The target was a carboxypeptidase regulatory-like domain-containing protein from Gimesia.

Target sequence: MMSLILVGCGGKTPGTDKKMGSVKFSVTYSGDPVTQGTIQILADGGKAAGGELNDAGEVYLSDVETGNYTVCLAPPTARPNPEGGPPIMPKKAENVPDKYYSPETSHLKAEVKEGDNEFTFELKE

Starting antibody Fv, numbered sequentially along each chain: VH: EVQLVQSGAEVKKPGESLKISCKGSGYDFTDFNIGWVRQMPGKGLEWMGIIDLDDSDTRYSPSFQGQVTISADKSISTAYLQWSSLKASDTAMYYCARGGKIRNLYTFWGQGTLVTVSS VL: DIQMTQSPSSLSASVGDRVTITCRASQSIKIGLNWYQQKPGKAPKLLIYAASFLYSGVPSRFSGSGSGTDFTLTISSLQPEDFATYYCQQGYSDSSTFGQGTKVEVK

Structure prediction before any mutation:
């Protein structure tokens, strides 16, 4: 295949087309939803995304670049109070094992493809 | 315990060869990458290159390509940095650092090896 | 190679100060930026990866932001143990590069 130099107003450059998906994560530990903190996903090439776990233990992400991601959690942190009072303190810890809080040790993976993706993680001791 | 233990300090003359080592323990050595970083006296960090221990693929900074050799011996969980002919300008601290499959993300570092090259 | 330029090269600060360090890439690296702390005589330690992800065990007073070419490390309330040199590093390309460093000194 011959290399092509593209010169065009509003046109594509070679290798810059992105394929995107939407992702739902569901996370449980010991049968209960994990509702504290965030899910973080990370892949080579400067790809990352994340979101807060809701009360159902779920995160919804739109516009995630396709790829093979390492998945980990981040712990909850205190947040500024939008009403100007004391900081909003994180909810009580859920005793999720420490290994899930580092990309090096979590061993959780997600292959994001175009369209809708759904991943369920049942965390273990 | 994850540990990266580097070989001891070296005092060398210009023109001599040198091979310094970085031994990993407390983890599955081939599941990770080893990068090498130079720090000249009083200066910042310089990325030299990285070896992927799964397939032995090696990448070098353009500044160090052809100047050093990065290698590993998986049977003893050890990575190496090697010069065939040292120069005085090679005087520096040399760190090894462990990265995961996210390339060039260095979560753990060795203690460093001081190399002094003088006549 | 992608050049990484930190600003400032050094700064003086007191305990309790808010410290901001910037890092600029010569081309877009998306969020492929890491921050490290180095104390004299010691190896560097990872603080922030993917521009804003706090590494495990790092105090929450550290935060990172930015994408593309402009990135910031913030220490919200400087502590005595935070006097150190800070480096940004792009891990985006095959040939990684570090910024020149920012030394944070006691005022």
């Amino acid at each position: 295949m011959m290399s092509l130099i593209l010169v065009g107003c509003g046109g594509k450059t070679p290798g810059t087309d992105k394929k995107m998906g939407s992702v739902k994560f569901s996370v449980t530990y010991s049968g209960d939803p994990v509702t504290q903190g965030t899910i973080q996903i990370l892949a080579d090439g400067g790809k990352a995304a994340g979101g807060e776990l809701n009360d159902a233990g779920e995160v919804y992400l739109s516009d995630v670049e396709t790829g093979n991601y390492t998945v980990c959690l981040a712990p909850p942190t205190a947040r500024p109070n939008p009403e100007g009072g004391p900081p909003i303190m994180p909810k009580k810890a859920e005793n999720v094992p420490d290994k899930y809080y580092s990309p090096e040790t979590s061993h959780l993976k997600a292959e994001v493809k175009e369209g809708d993706n759904e991943f369920t993680f049942e965390l273990k001791e | 315990e994850v540990q990266l233990v580097q070989s001891g300090a070296e005092v060398k003359k210009p023109g001599e060869s040198l091979k310094i080592s970085c031994k990993g323990s407390g983890y599955d050595f081939t599941d990770f990458n080893i990068g090498w970083v130079r720090q000249m006296p009083g200066k910042g960090l310089e990325w030299m290159g990285i070896i992927d221990l799964d397939d032995s693929d090696t990448r070098y900074s353009p500044s160090f390509q052809g100047q050093v050799t990065i290698s590993a011996d998986k049977s003893i969980s050890t990575a190496y940095l090697q010069w065939s002919s040292l120069k005085a300008s090679d005087t520096a601290m040399y760190y090894c650092a462990r990265g995961g499959k996210i390339r060039n993300l260095y979560t753990f570092w060795g203690q460093g090896t001081l190399v002094t090259v003088s006549s | 190679d992608i050049q990484m330029t930190q600003s400032p090269s050094s700064l003086s600060a007191s305990v309790g100060d808010r410290v901001t360090i910037t890092c600029r890439a010569s081309q877009s690296i998306k969020i492929g930026l890491n921050w490290y702390q180095q104390k004299p005589g010691k190896a560097p330690k990872l603080l922030i990866y993917a521009a804003s992800f706090l590494y495990s065990g790092v105090p929450s007073r550290f935060s990172g932001s930015g994408s593309g070419t402009d990135f910031t490390l913030t220490i919200s309330s400087l502590q005595p143990e935070d006097f150190a040199t800070y480096y940004c590093q792009q891990g985006y390309s095959d040939s990684s590069t570090f910024g020149q460093g920012t030394k944070v000194e006691v005022k």

All structures and outcomes were computed, and the verdicts on binding express predicted interface quality, untested by experiment.

The first step put serine in place of VL Ile29, a CDR-L1 residue that only grazed target Gly46. The result was a large predicted loss. The variant could not be placed reliably on the target. So slight a contact hardly explained this, but isoleucine may have supported the loop in a way that a small, polar serine could not.

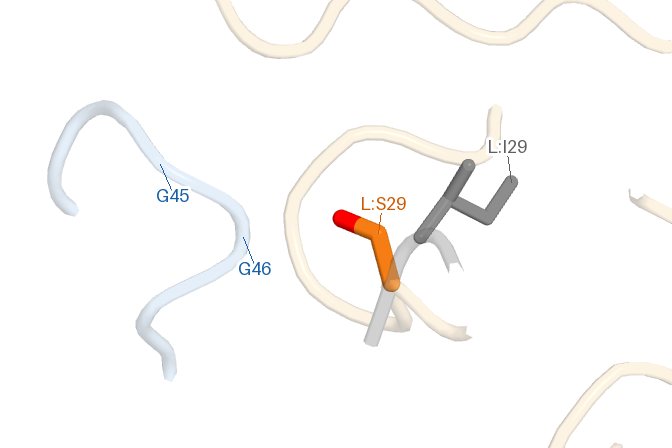
Serine in place of VL Ile29, overlaid on the parent's pose near target Gly45 and Gly46, with the old side chain gray, the new one orange and target residues blue. In every panel, a dashed line is a polar contact in that particular model; the text follows the consensus of the predictions, so the two can differ.

The second step tried asparagine in place of VL Lys30. This CDR-L1 lysine lay against target Gly46 and formed a salt bridge with Glu65, but also sat near the like charge of Lys18. The mutation was expected to reduce affinity sharply. No dependable binding mode emerged. A neutral amide could pair ionically with neither charged neighbor, which may have been the difficulty.

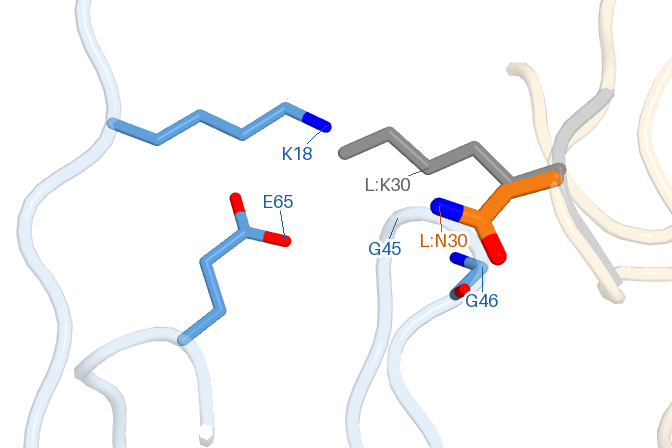
Asparagine in place of VL Lys30, overlaid on the parent's pose beside target Lys18, Gly46 and Glu65.

Next came isoleucine in place of VH Arg103, whose backbone in CDR-H3 made a hydrogen bond to target Asp44. By the score, this variant was far inferior to the parent. Its position on the target was uncertain. A backbone bond does not require arginine, so the branched isoleucine perhaps altered the loop's shape, or the positive charge had been useful near the aspartate.

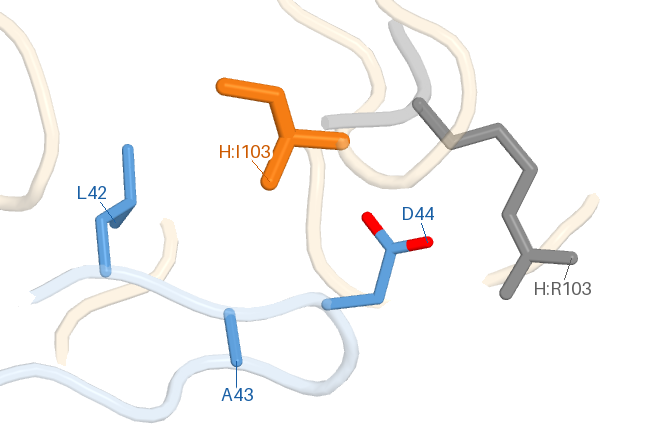
Isoleucine in place of VH Arg103, overlaid on the parent's pose near target Leu42, Ala43 and Asp44.

The fourth step placed methionine at VL Phe53 in CDR-L2, where the ring rested on target Gln40 and Ala48. This was predicted to be strongly deleterious. The modelling gave no trustworthy complex. Methionine is hydrophobic too, but its flexible chain was probably a poor substitute for a flat ring against the target's strands.

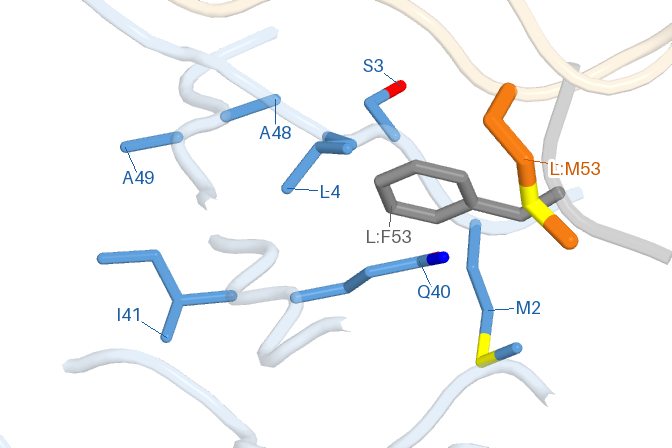
Methionine in place of VL Phe53, with target residues including Gln40, Ile41, Ala48 and Ala49.

The fifth step introduced glutamate in place of VL Lys30, reversing the charge beside target Lys18, Gly46 and Glu65. A large predicted loss followed. There was no reliable pose to inspect. Glutamate might in principle have paired with Lys18, but its length may have positioned the charge badly at a site that also held Glu65.

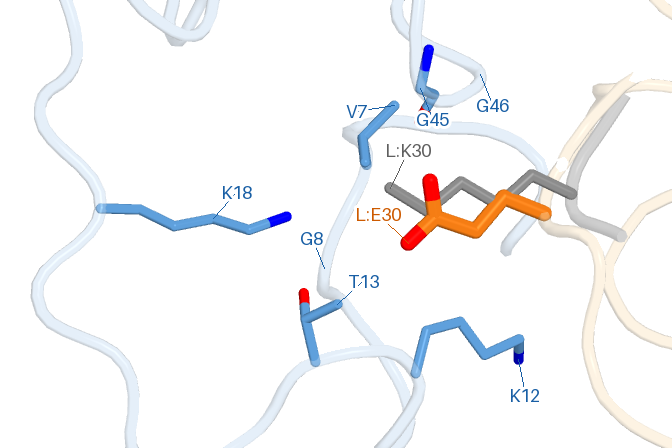
Glutamate in place of VL Lys30, with target residues including Lys18, Gly45 and Gly46.

In the sixth step, leucine stood in place of VH Lys101, a CDR-H3 residue in marginal contact with target Asp44. The variant was much inferior by the score. Its docking was left unresolved. The lysine's faint contact offered little explanation, although a charged, water-friendly side chain may have suited this loop better than a hydrophobic one.

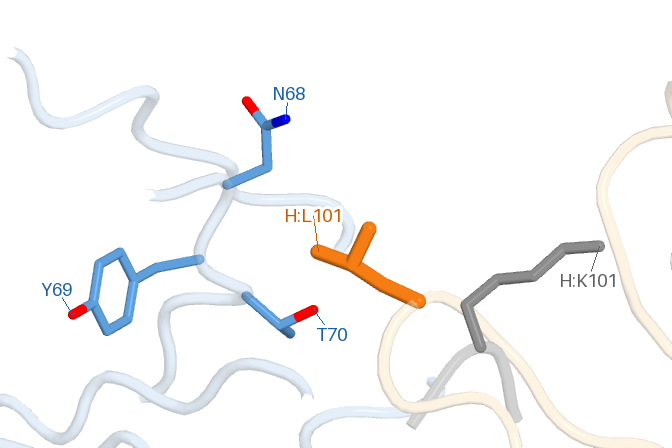
Leucine in place of VH Lys101, with target Asn68, Tyr69 and Thr70.

The seventh step put aspartate in place of VH Phe32, which reached from CDR-H1 to lie against target Glu104. This mutation was expected to enhance affinity, and the variant became the parent. Asp32 made no persistent contact with the target, so the contacts did not account for the gain. Removing a bulky ring may have let neighboring residues settle more favorably around Glu104.

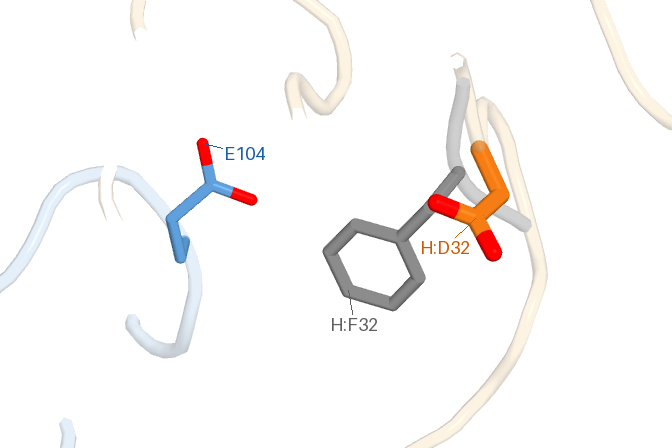
Aspartate in place of VH Phe32, with target Glu104.

With VH Asp32 carried forward, the eighth step tested proline in place of VL Ala50, a CDR-L2 residue that brushed target Ala48. The prediction was a heavy loss. No convincing arrangement of the complex was found. Proline restricts the backbone and lacks an amide hydrogen, so it may have distorted the turn between the contacting residues VL Tyr49 and Phe53.

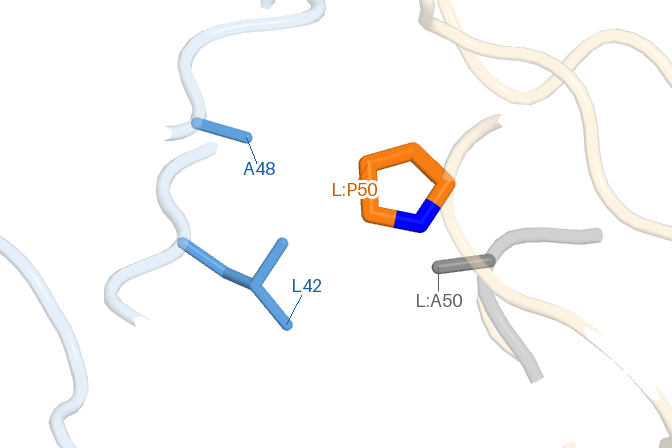
Proline in place of VL Ala50, with target Leu42 and Ala48.

The ninth step introduced leucine in place of VH Gly100 in CDR-H3, which in this parent only just reached target Glu104. The mutation was predicted to be highly deleterious. Leucine did press against Glu104, but VL Lys30 and Ile31 both lost their packing on target Gly46. The added bulk plausibly shifted the antibody, trading established contacts for a local one.

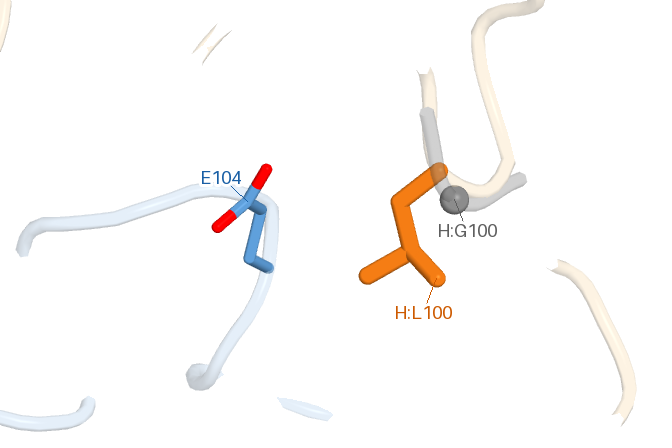
Leucine in place of VH Gly100, with target Glu104.

The tenth step put aspartate in place of VL Lys30. In the parent, the lysine donated a hydrogen bond to the backbone of target Gly45, touched Gly46 and paired with Glu65, while remaining close to Lys18. The variant was superior by the score and became the new parent. Asp30 formed a salt bridge with Lys18, turning a likely repulsion into an attraction. Elsewhere, VH Tyr27 gained packing on target Thr105, and VH Arg103 on target Asp44. Set beside asparagine and glutamate, this suggested that both negative charge and short reach mattered. Those two had been tested without VH Asp32, however, so the comparison was imperfect.

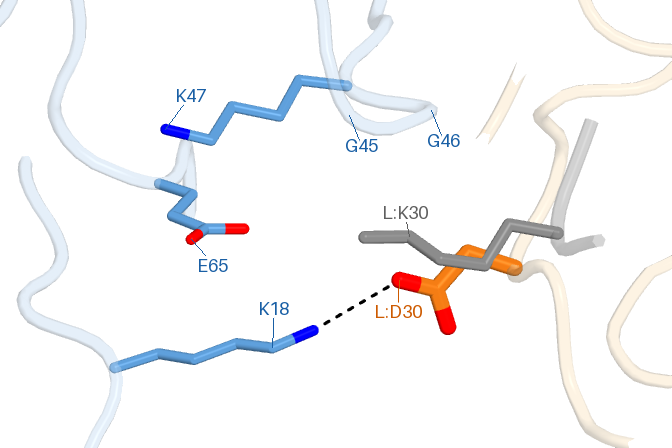
Aspartate in place of VL Lys30, with target Lys18, Gly45, Gly46 and Glu65.

The eleventh step tried leucine in place of VH Gly100 in the parent carrying both aspartates, where the glycine backbone was hydrogen-bonded to target Glu104. Affinity was expected to fall steeply. Leucine packed against Glu104, but the hydrogen bond disappeared. Taken together, the two leucine variants suggested that the loop needed glycine's small size or backbone freedom.

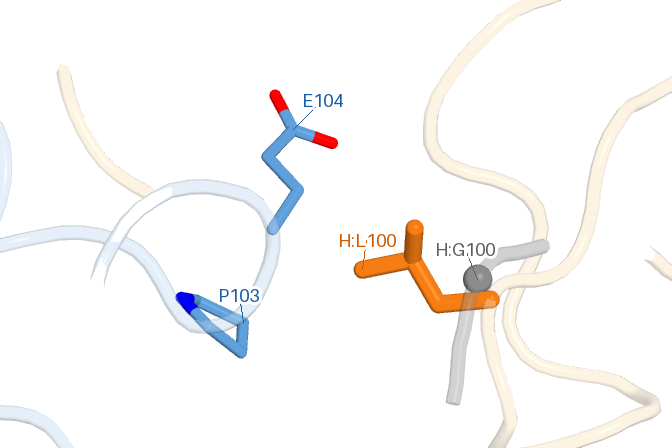
Leucine in place of VH Gly100, with target Pro103 and Glu104.

The twelfth step placed tyrosine at VL Phe53, whose ring now covered target Gln40, Leu42 and Ala48. Compared with the parent, this was a large predicted loss. The variant had no well-defined position on the target. Tyrosine added only a hydroxyl, which may have lacked room or a bonding partner. Along with methionine, it pointed to a close fit for phenylalanine itself.

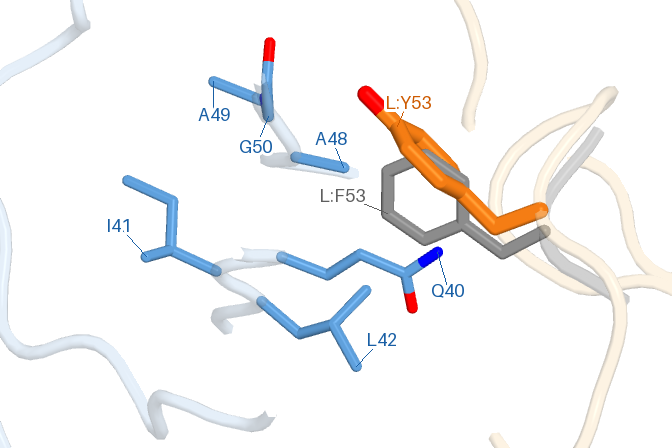
Tyrosine in place of VL Phe53, with target residues including Gln40, Leu42 and Ala48.

In the thirteenth step, lysine went in place of VL Tyr92, the CDR-L3 residue lying against target Gly45. The score ranked this variant far below the parent. Lysine still touched Gly45, but VH Tyr27 lost its contact with target Thr105. Glycine leaves the backbone exposed, and a broad ring probably covered it better than a slender, charged chain.

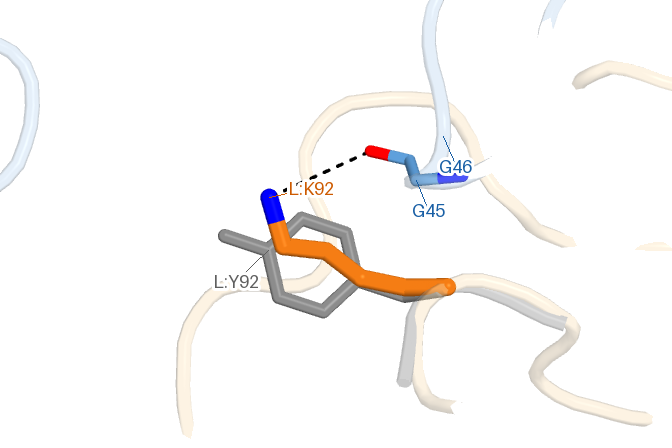
Lysine in place of VL Tyr92, with target Gly45 and Gly46.

The fourteenth step put lysine in place of VL Ile31, which packed from CDR-L1 against target Ala48. The mutation was predicted to be beneficial and was kept. Lys31 retained that packing and added a backbone-to-backbone hydrogen bond with target Gly46. VL Asp30 also came to rest on Gly46, although it moved near the like charge of target Glu65. Two packing contacts were lost, those of VH Arg103 with target Asp44 and VL Phe53 with target Leu42. Since the new bond used the main chain, the gain may have come from an unbranched residue letting the loop seat more closely.

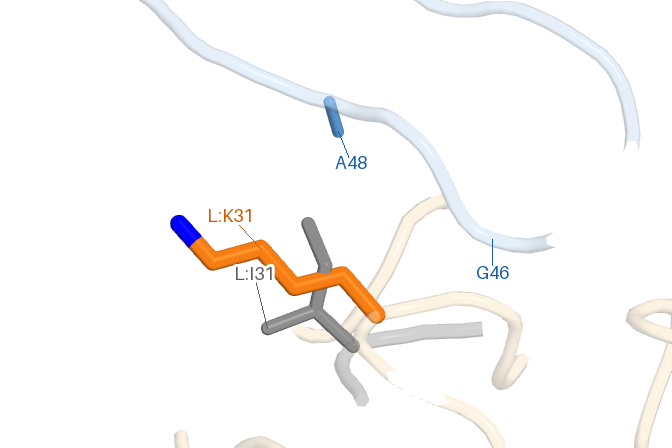
Lysine in place of VL Ile31, with target Gly46 and Ala48.

The best design overall therefore carried VH Asp32, VL Asp30 and VL Lys31. It was far superior to the starting antibody by the score, and its interface was predicted with confidence.

Final sequence: VH: EVQLVQSGAEVKKPGESLKISCKGSGYDFTDDNIGWVRQMPGKGLEWMGIIDLDDSDTRYSPSFQGQVTISADKSISTAYLQWSSLKASDTAMYYCARGGKIRNLYTFWGQGTLVTVSS VL: DIQMTQSPSSLSASVGDRVTITCRASQSIDKGLNWYQQKPGKAPKLLIYAASFLYSGVPSRFSGSGSGTDFTLTISSLQPEDFATYYCQQGYSDSSTFGQGTKVEVK

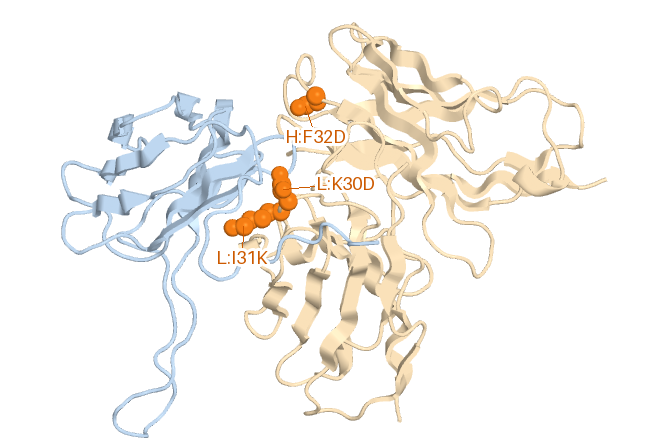
The final complex, with the target pale blue, the antibody pale orange and the side chains that differ from the start shown as orange spheres.

The predictions favored a binder that fitted closely along the target from Gln40 to Ala48. VL Tyr49 hydrogen-bonded to Gln40 and packed on Leu42 and Pro103, while VH Ile102 supplied a hydrophobic contact with Leu42 and Ala43. Aromatic rings were preferred at VL Phe53, over target Gln40 and Ala48, and at VL Tyr92, over Gly45. The target's Asp44 to Gly46 loop took hydrogen bonds from the backbones of VH Arg103 and VL Lys31, and its Lys18 was best matched by the short, acidic VL Asp30. Target Glu104 formed a second anchor, hydrogen-bonded by VL Tyr55 and flanked by VH Thr107 and Phe108, with aspartate favored over phenylalanine at nearby VH position 32.

The predictions argued against bulk at VH Gly100, proline at VL Ala50, a small polar residue at VL Ile29, and asparagine or glutamate at VL position 30. They also disfavored methionine or tyrosine at VL Phe53, lysine at VL Tyr92, and aliphatic replacements for VH Lys101 and Arg103, even though Lys101 ended up near the like charge of target Lys109.